The target was an HPt (histidine phosphotransfer) domain-containing protein from Thalassotalea, and the sequence used may represent one domain of it. The site was a largely helical surface with both hydrophobic and polar side chains.

Target sequence: MEHLNTQIISEYTKALGKDVFLQTIDLYEQQAATYFTHLAEAVAKADYHAWQQHCHIMKSAAGNVGLNSLHQLLGSVEYSKDDFSQLNNELLKMRELHQLSLVELKKWLA

Starting minibinder, 71 residues: MSREEELEAFRKLIRFLRKSSGFSEDFINLIFNIAEFVLDIAAESGNEDYIDLFYIMQRKLQEQIEENQKQ

The two are predicted to dock like this:
């Protein structure tokens, strides 16, 4: 399965141009560091409410920029009641998928 | 303008684009969601680079509307 929603990305770039989409991606990347910090804090504090809140926010942002696999992963663990060692493993998967997806996206747009 | 006033102005642009273009409903909803995302980040951060991106998006949509009106 592709990590990208290429149909949404193509519609975005057709309507607004590639440069505007890349600026949106730069904004998303800056904000994603904040999302990951908040998720890591939720794990450290064993705080399911904060985990759910920040998964929900990041899921919406990832979907908006066409990061389909990351959107799906965040949705799959948003309401999880697994222990926080398990959720920390999911966070590590999110970080890896985030980086892979952005590399894929930038290659696809090149 | 306030965040809600900016979003309402953008929503009116979106309604007009929906009537006058061949863009899908999913795309229209996506553009509105991204505009809201950009404004929320701009409000939270106070960073003018984010508000500039919002106005760039607005300008590009206005250009699309004008192109559609010529047809």
């Amino acid at each position: 399965m592709e990590h990208l929603n290429t149909q949404i990305i193509s519609e975005y770039t057709k309507a607004l141009g590639k440069d505007v989409f890349l600026q949106t991606i730069d904004l998303y990347e800056q904000q994603a560091a904040t999302y990951f910090t908040h998720l890591a804090e939720a794990v450290a504090k064993a705080d399911y409410h904060a985990w759910q809140q920040h998964c929900h926010i990041m899921k919406s942002a990832a979907g908006n920029v066409g990061l389909n696999s990351l959107h799906q992963l965040l949705g799959s663990v948003e309401y999880s009641k697994d222990d926080f060692s398990q959720l920390n493993n999911e966070l590590l998967k999110m970080r890896e998928l985030h980086q892979l997806s952005l590399v894929e996206l930038k290659k696809w747009l090149a | 303008m306030s965040r809600e006033e900016e979003l309402e102005a953008f929503r009116k642009l979106i309604r007009f684009l929906r009537k006058s273009s061949g863009f899908s409903e999913d795309f229209i909803n996506l553009i509105f969601n991204i505009a809201e995302f950009v404004l929320d980040i701009a409000a939270e951060s106070g960073n003018e680079d984010y508000i500039d991106l919002f106005y760039i998006m607005q300008r590009k949509l206005q250009e699309q509307i004008e192109e559609n009106q010529k047809q």

All structures and binding outcomes described here were computed, not measured. Each design was made from and compared with the reference, the best design up to that point. The first reference was the starting minibinder, which had no reliable bound pose. Residues belong to the binder unless marked as the target's.

## Design 1

Leu61→Tyr changed a helix 3 residue with no assignable contacts. The design scored below the reference and was dropped. Its pose also remained uncertain, so no contact could explain the result.

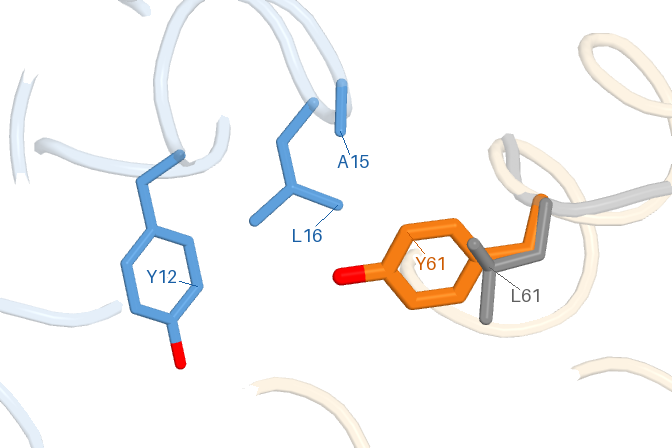
Leu61→Tyr with target Tyr12, Ala15 and Leu16; close-ups show the old side chain in gray, the new one in orange and target residues in blue. Here and below, any dashes link polar atoms that lie close in one sampled model; the text counts only contacts that most of the models share.

## Design 2

Phe37→Asp in helix 2 was combined with Gln64→Ala in helix 3, neither position having defined contacts. The pair was predicted to be strongly advantageous, and this design became the reference. A credible pose emerged, with Asp37 hydrogen-bonded to target Asn64 and Ala64 grazing target Ala15. A carboxylate suits an amide partner, and alanine may allow a close approach, but neither mutation was tested alone.

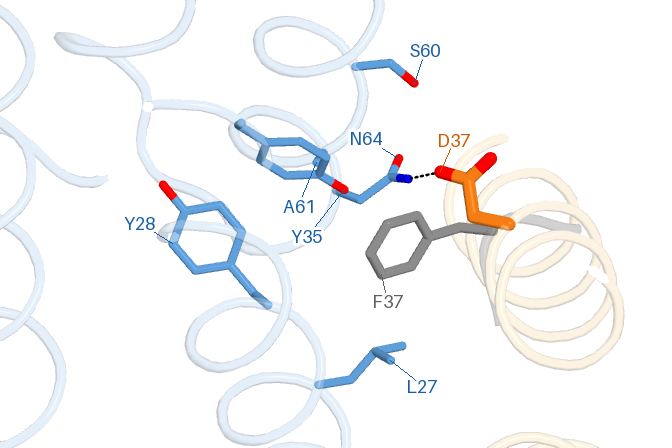
Phe37→Asp with nearby target residues, including Ser60, Ala61 and Asn64.

## Design 3

Ile34→Leu altered a helix 2 residue lying against target Tyr12 and Asn64. It scored above the reference and replaced it. Leu34 kept those partners and also reached target Thr24, while Leu30 gained contact with target Tyr12. Leucine branches farther from the backbone, which probably fitted this surface better.

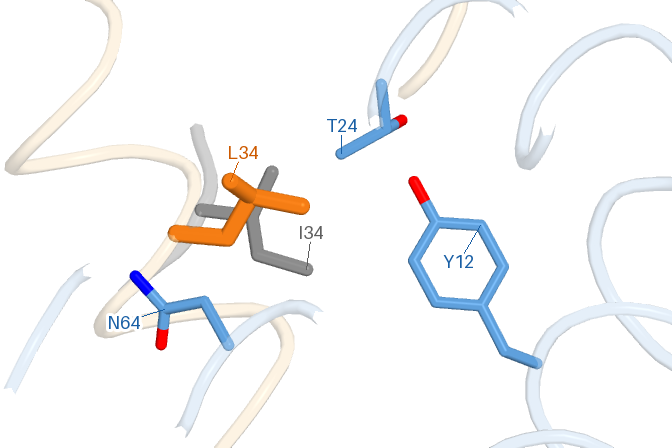
Ile34→Leu with target Tyr12, Thr24 and Asn64.

## Design 4

Phe23→Tyr added a hydroxyl to a loop residue that only brushed target Ala15. The mutation was predicted to be damaging and was not kept. Tyr23 packed more fully against target Ala15, and the Ser24 backbone gained a hydrogen bond to target Glu11, so the contacts did not account for the decline.

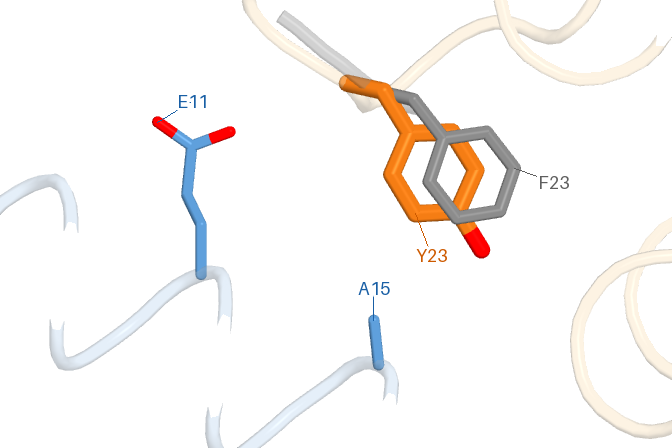
Phe23→Tyr with target Glu11 and Ala15.

## Design 5

Asn33→Thr changed a helix 2 residue in marginal contact with target Asn64. This design scored far below the reference and was discarded. Thr33 lightly touched target Ser60 and Asn64, and contacts elsewhere were gained, which left the drop unexplained. Threonine's β-branch may have suited the helix poorly.

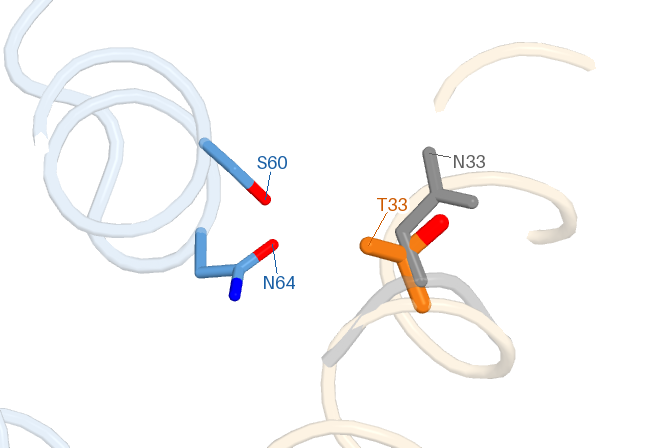
Asn33→Thr with target Ser60 and Asn64.

## Design 6

Ser24→Val was paired with Leu61→Met. Ser24, in the loop, had hydrogen-bonded to target Glu11, and Leu61 had rested on target Leu16. Together the mutations were predicted to be severely damaging, and the reference stood. No reliable pose remained. Valine cannot form a side-chain hydrogen bond, but methionine may also have contributed.

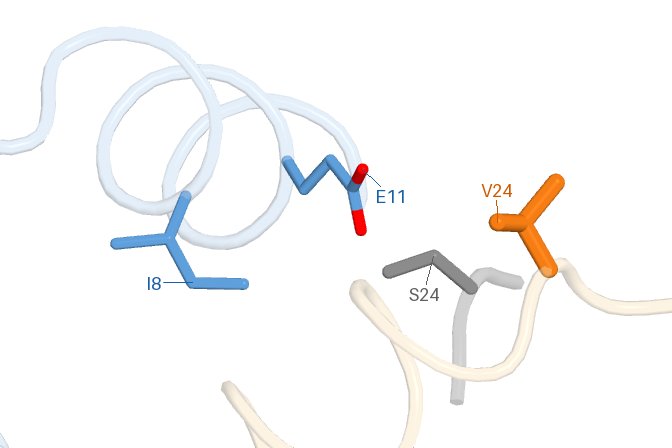
Ser24→Val overlaid on the reference pose, with target Ile8 and Glu11.

## Design 7

Phe27→Val and Ile56→Ser reduced a helix 2 ring lying across target Glu11, Tyr12 and Ala15 and a helix 3 side chain touching target Val20. The design scored far below the reference and was dropped. The pose shifted, leaving Val27 skimming target Ala15 and Ser56 hydrogen-bonded to target Gln23. Ser24 lost its bond to target Glu11, and Leu30 left target Tyr12 and Asn64. New packing elsewhere apparently could not replace the hydrophobic bulk removed at one or both positions.

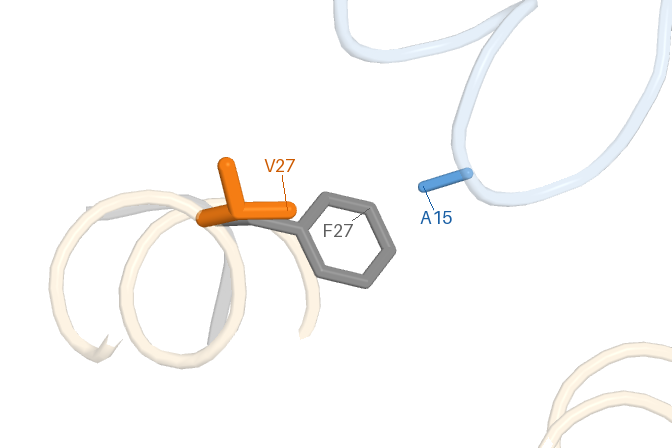
Phe27→Val with target Ala15, the old binder overlaid on the new pose.

## Design 8

Phe54→Leu changed a helix 3 residue with no persistent target contact. It was predicted to be damaging and was not retained. Leu54 also stayed clear of the target, but Ile31 lost contact with target Tyr12, and Ile56 with target Val20. The phenyl ring may have supported the interface from within the binder.

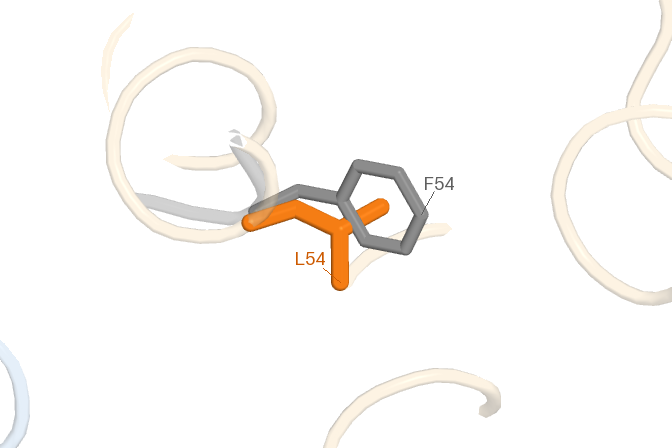
Phe54→Leu, with no target residue close enough to be drawn.

## Design 9

Ile31→Glu replaced a helix 2 side chain nestled against target Tyr12 and Leu16. The result scored far below the reference, which stayed in place. The binder could no longer be positioned reliably, probably because burying a charge against this hydrophobic patch was costly.

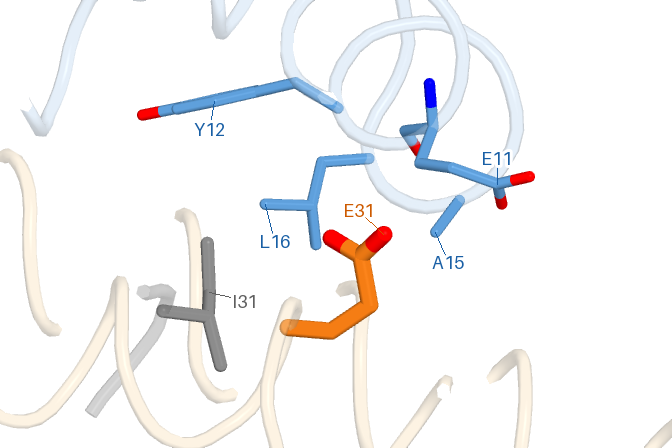
Ile31→Glu with target Glu11, Tyr12, Ala15 and Leu16.

## Design 10

Leu61→Arg changed the helix 3 leucine resting on target Leu16. The mutation was predicted to be highly damaging and was dropped. No dependable pose was found. Together with the earlier tyrosine, this suggested that larger, more polar side chains fitted the position poorly.

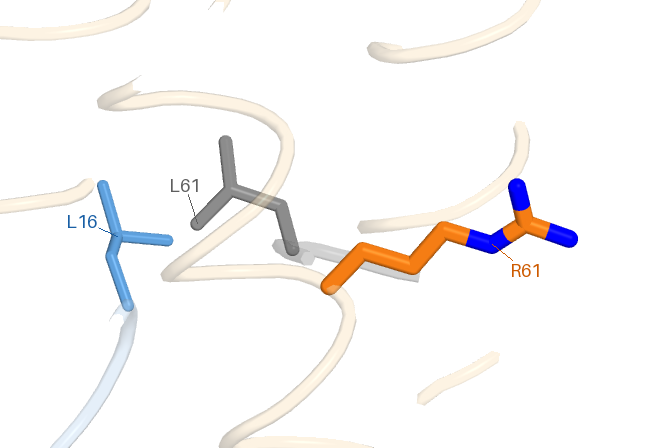
Leu61→Arg overlaid on the reference pose, with target Leu16.

## Design 11

Ile41→Tyr enlarged a helix 2 residue in contact with target Gln31. It was predicted to be advantageous and became the reference. Tyr41 kept that contact and extended to target Leu27, the ring probably covering more of this surface. In the loop, the Gly22 backbone gained a hydrogen bond to target Lys14, and Phe23 settled on target Lys14 and Ala15. In exchange, Leu30 lost its packing on target Tyr12 and Asn64, and Leu34 left target Asn64.

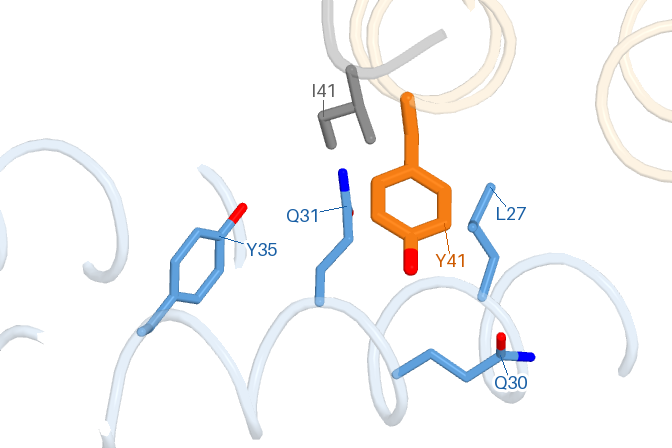
Ile41→Tyr with target Leu27, Gln30, Gln31 and Tyr35.

## Design 12

Ser45→Thr added a methyl group to a helix 2 residue with no lasting target contact. The design scored far below the reference and was set aside. Thr45 did not engage the target either, yet the loop contacts gained in design 11 disappeared and the earlier packing of Leu30 and Leu34 returned. The effect was presumably indirect, perhaps through β-branching in the helix.

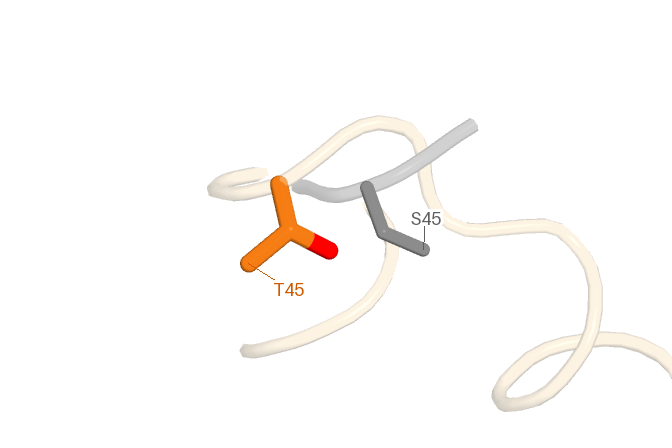
Ser45→Thr, with no target residue close enough to be drawn.

## Design 13

Ser24→Thr was combined with Met57→Ser. Ser24 had hydrogen-bonded to target Glu11 through backbone and side chain, while Met57 in helix 3 lay against target Leu16 and Thr24. The combination was predicted to be severely damaging and was not kept. The pose became indeterminate. Threonine retains a hydroxyl, so the cause may have been its branching, the loss of methionine's packing, or both.

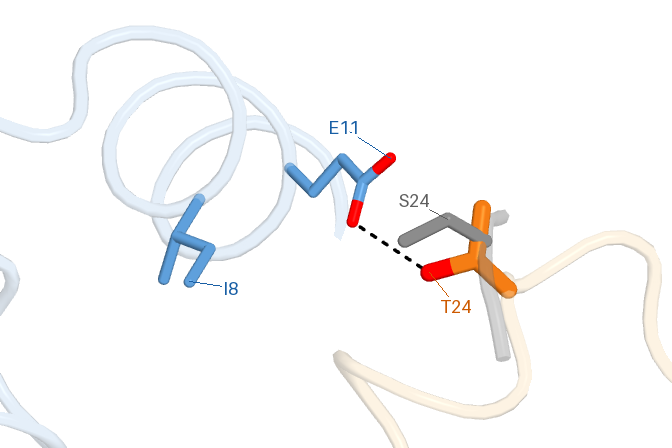
Ser24→Thr with target Ile8 and Glu11.

## Design 14

Lys60→Ile replaced a helix 3 lysine lying along target Leu16 and Val20. Scoring far below the reference, the design was dropped. It had no reliable pose. Lysine's flexible chain can cover hydrophobic residues while keeping its charge in water, which the shorter, branched isoleucine probably could not reproduce.

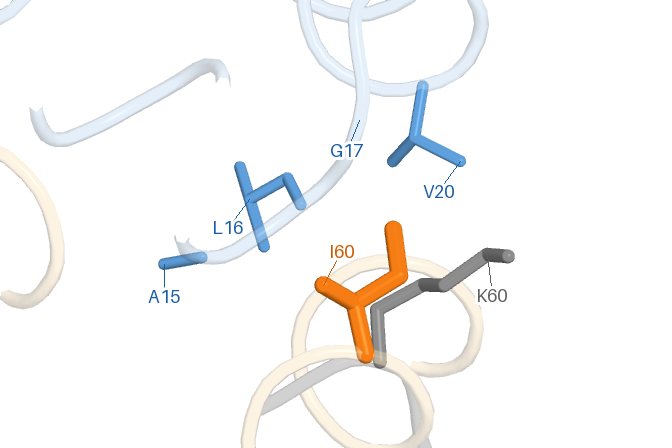
Lys60→Ile overlaid on the reference pose, with target Ala15, Leu16, Gly17 and Val20.

## Design 15

Leu34→Ala was paired with Ala64→Ile. Leu34 had contacted target Tyr12 and Thr24, and Ala64 target Ala15. The pair was predicted to be strongly damaging, leaving the reference unchanged. Ala34 reached only target Tyr12, while Ile64 stayed on target Ala15. Leu30 and Leu61 gained packing, but the loop lost hold of target Lys14, and Leu30 lost its backbone hydrogen bond to target Tyr12. A gap at position 34 or crowding at 64 could have been responsible.

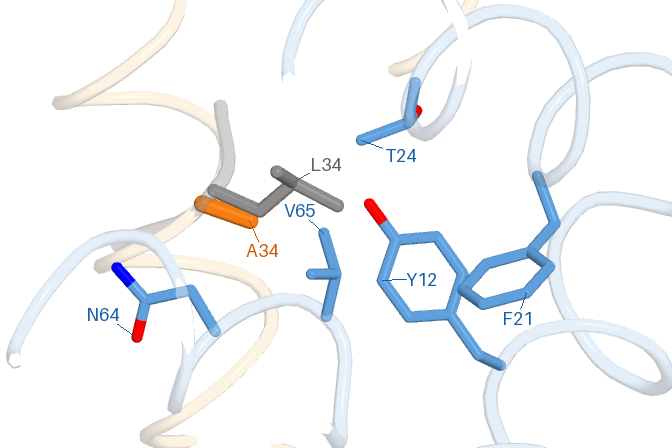
Leu34→Ala with nearby target residues, including Tyr12, Thr24 and Asn64.

## Design 16

Leu34→Pro and Leu53→Phe changed the leucine on target Tyr12 and Thr24 and a helix 3 leucine on target Gln23 and Thr24. This design scored far below the reference and was discarded. No credible pose remained. Proline probably disrupted helix 2, although crowding by phenylalanine could not be excluded.

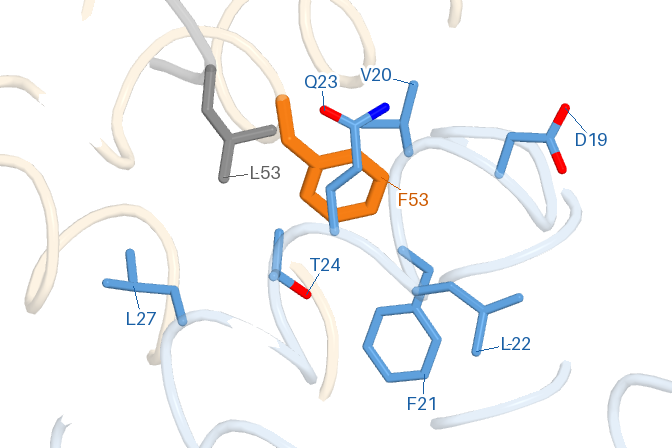
Leu53→Phe overlaid on the reference pose, with target residues including Val20, Gln23, Thr24 and Leu27.

## Design 17

Ile31→Leu reshaped the side chain touching target Tyr12 and Leu16. It was predicted to be tolerated, scoring about level with the reference, which was retained. Leu31 contacted only target Tyr12, but Leu61 now met target Ala15 and Leu16, possibly compensating. Given the glutamate result, hydrophobicity seemed to matter more here than exact shape.

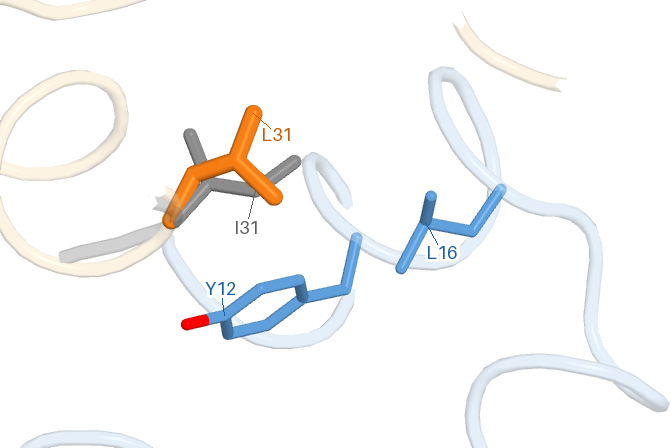
Ile31→Leu with target Tyr12 and Leu16.

## Design 18

Ser24→Val was combined with Asn33→Tyr. Ser24 had hydrogen-bonded to target Glu11, and Asn33 had rested against target Asn64. The mutations were predicted to be highly damaging and were not adopted. The bound pose was no longer defined. Both positions had been altered in earlier low-scoring designs, so either change could have been responsible.

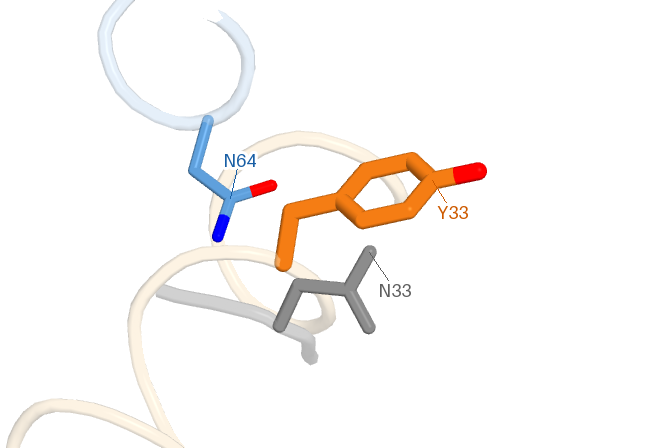
Asn33→Tyr overlaid on the reference pose, with target Asn64.

## Overall result

Design 11 was the best overall, carrying Ile34→Leu, Phe37→Asp, Ile41→Tyr and Gln64→Ala. It scored far above the starting minibinder, and its interface was predicted with confidence.

Final sequence: MSREEELEAFRKLIRFLRKSSGFSEDFINLIFNLAEDVLDYAAESGNEDYIDLFYIMQRKLQEAIEENQKQ

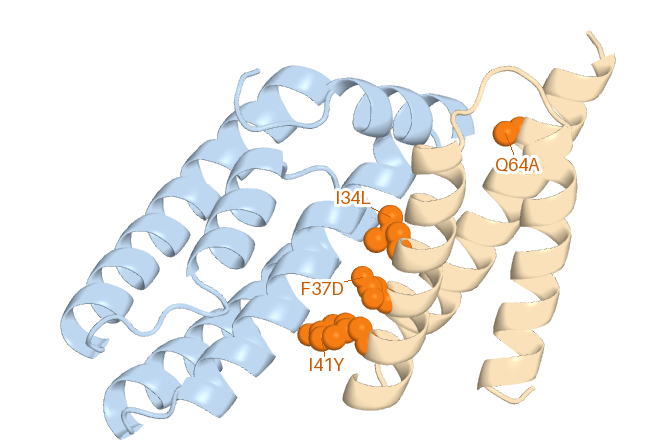
The final complex, with the target in pale blue, the binder in pale orange and side chains that differ from the start as orange spheres.

The predictions favored hydrophobic coverage of target Tyr12, Ala15, Leu16, Val20, Thr24 and Leu27. Helix 2 supplied the Phe27 ring, Leu30, isoleucine or leucine at 31, Leu34, Val38 and the larger Tyr41. Helix 3 added aliphatic packing from Leu53, Ile56, Met57 and the long chain of Lys60, with a small Ala64 facing target Ala15.

Around this patch, the favored design placed Asp37 and Asn33 at target Asn64, and Tyr50 hydrogen-bonded to target Gln30. Its loop held target Glu11 through Ser24, and target Lys14 through Gly22 and Phe23. Support for the residues at 24, 27, 37, 53, 56, 57 and 64 came only from paired mutations, and Gly22, Leu30, Val38 and Tyr50 were never varied.

The predictions disfavored charge at 31, arginine or tyrosine at 61, tyrosine at 23, and β-branched residues at 33, 45 and 60. Designs that shrank hydrophobic contact residues or put proline in helix 2 also scored poorly. Even away from the target, the predictions favored leaving Ser45 and Phe54 intact.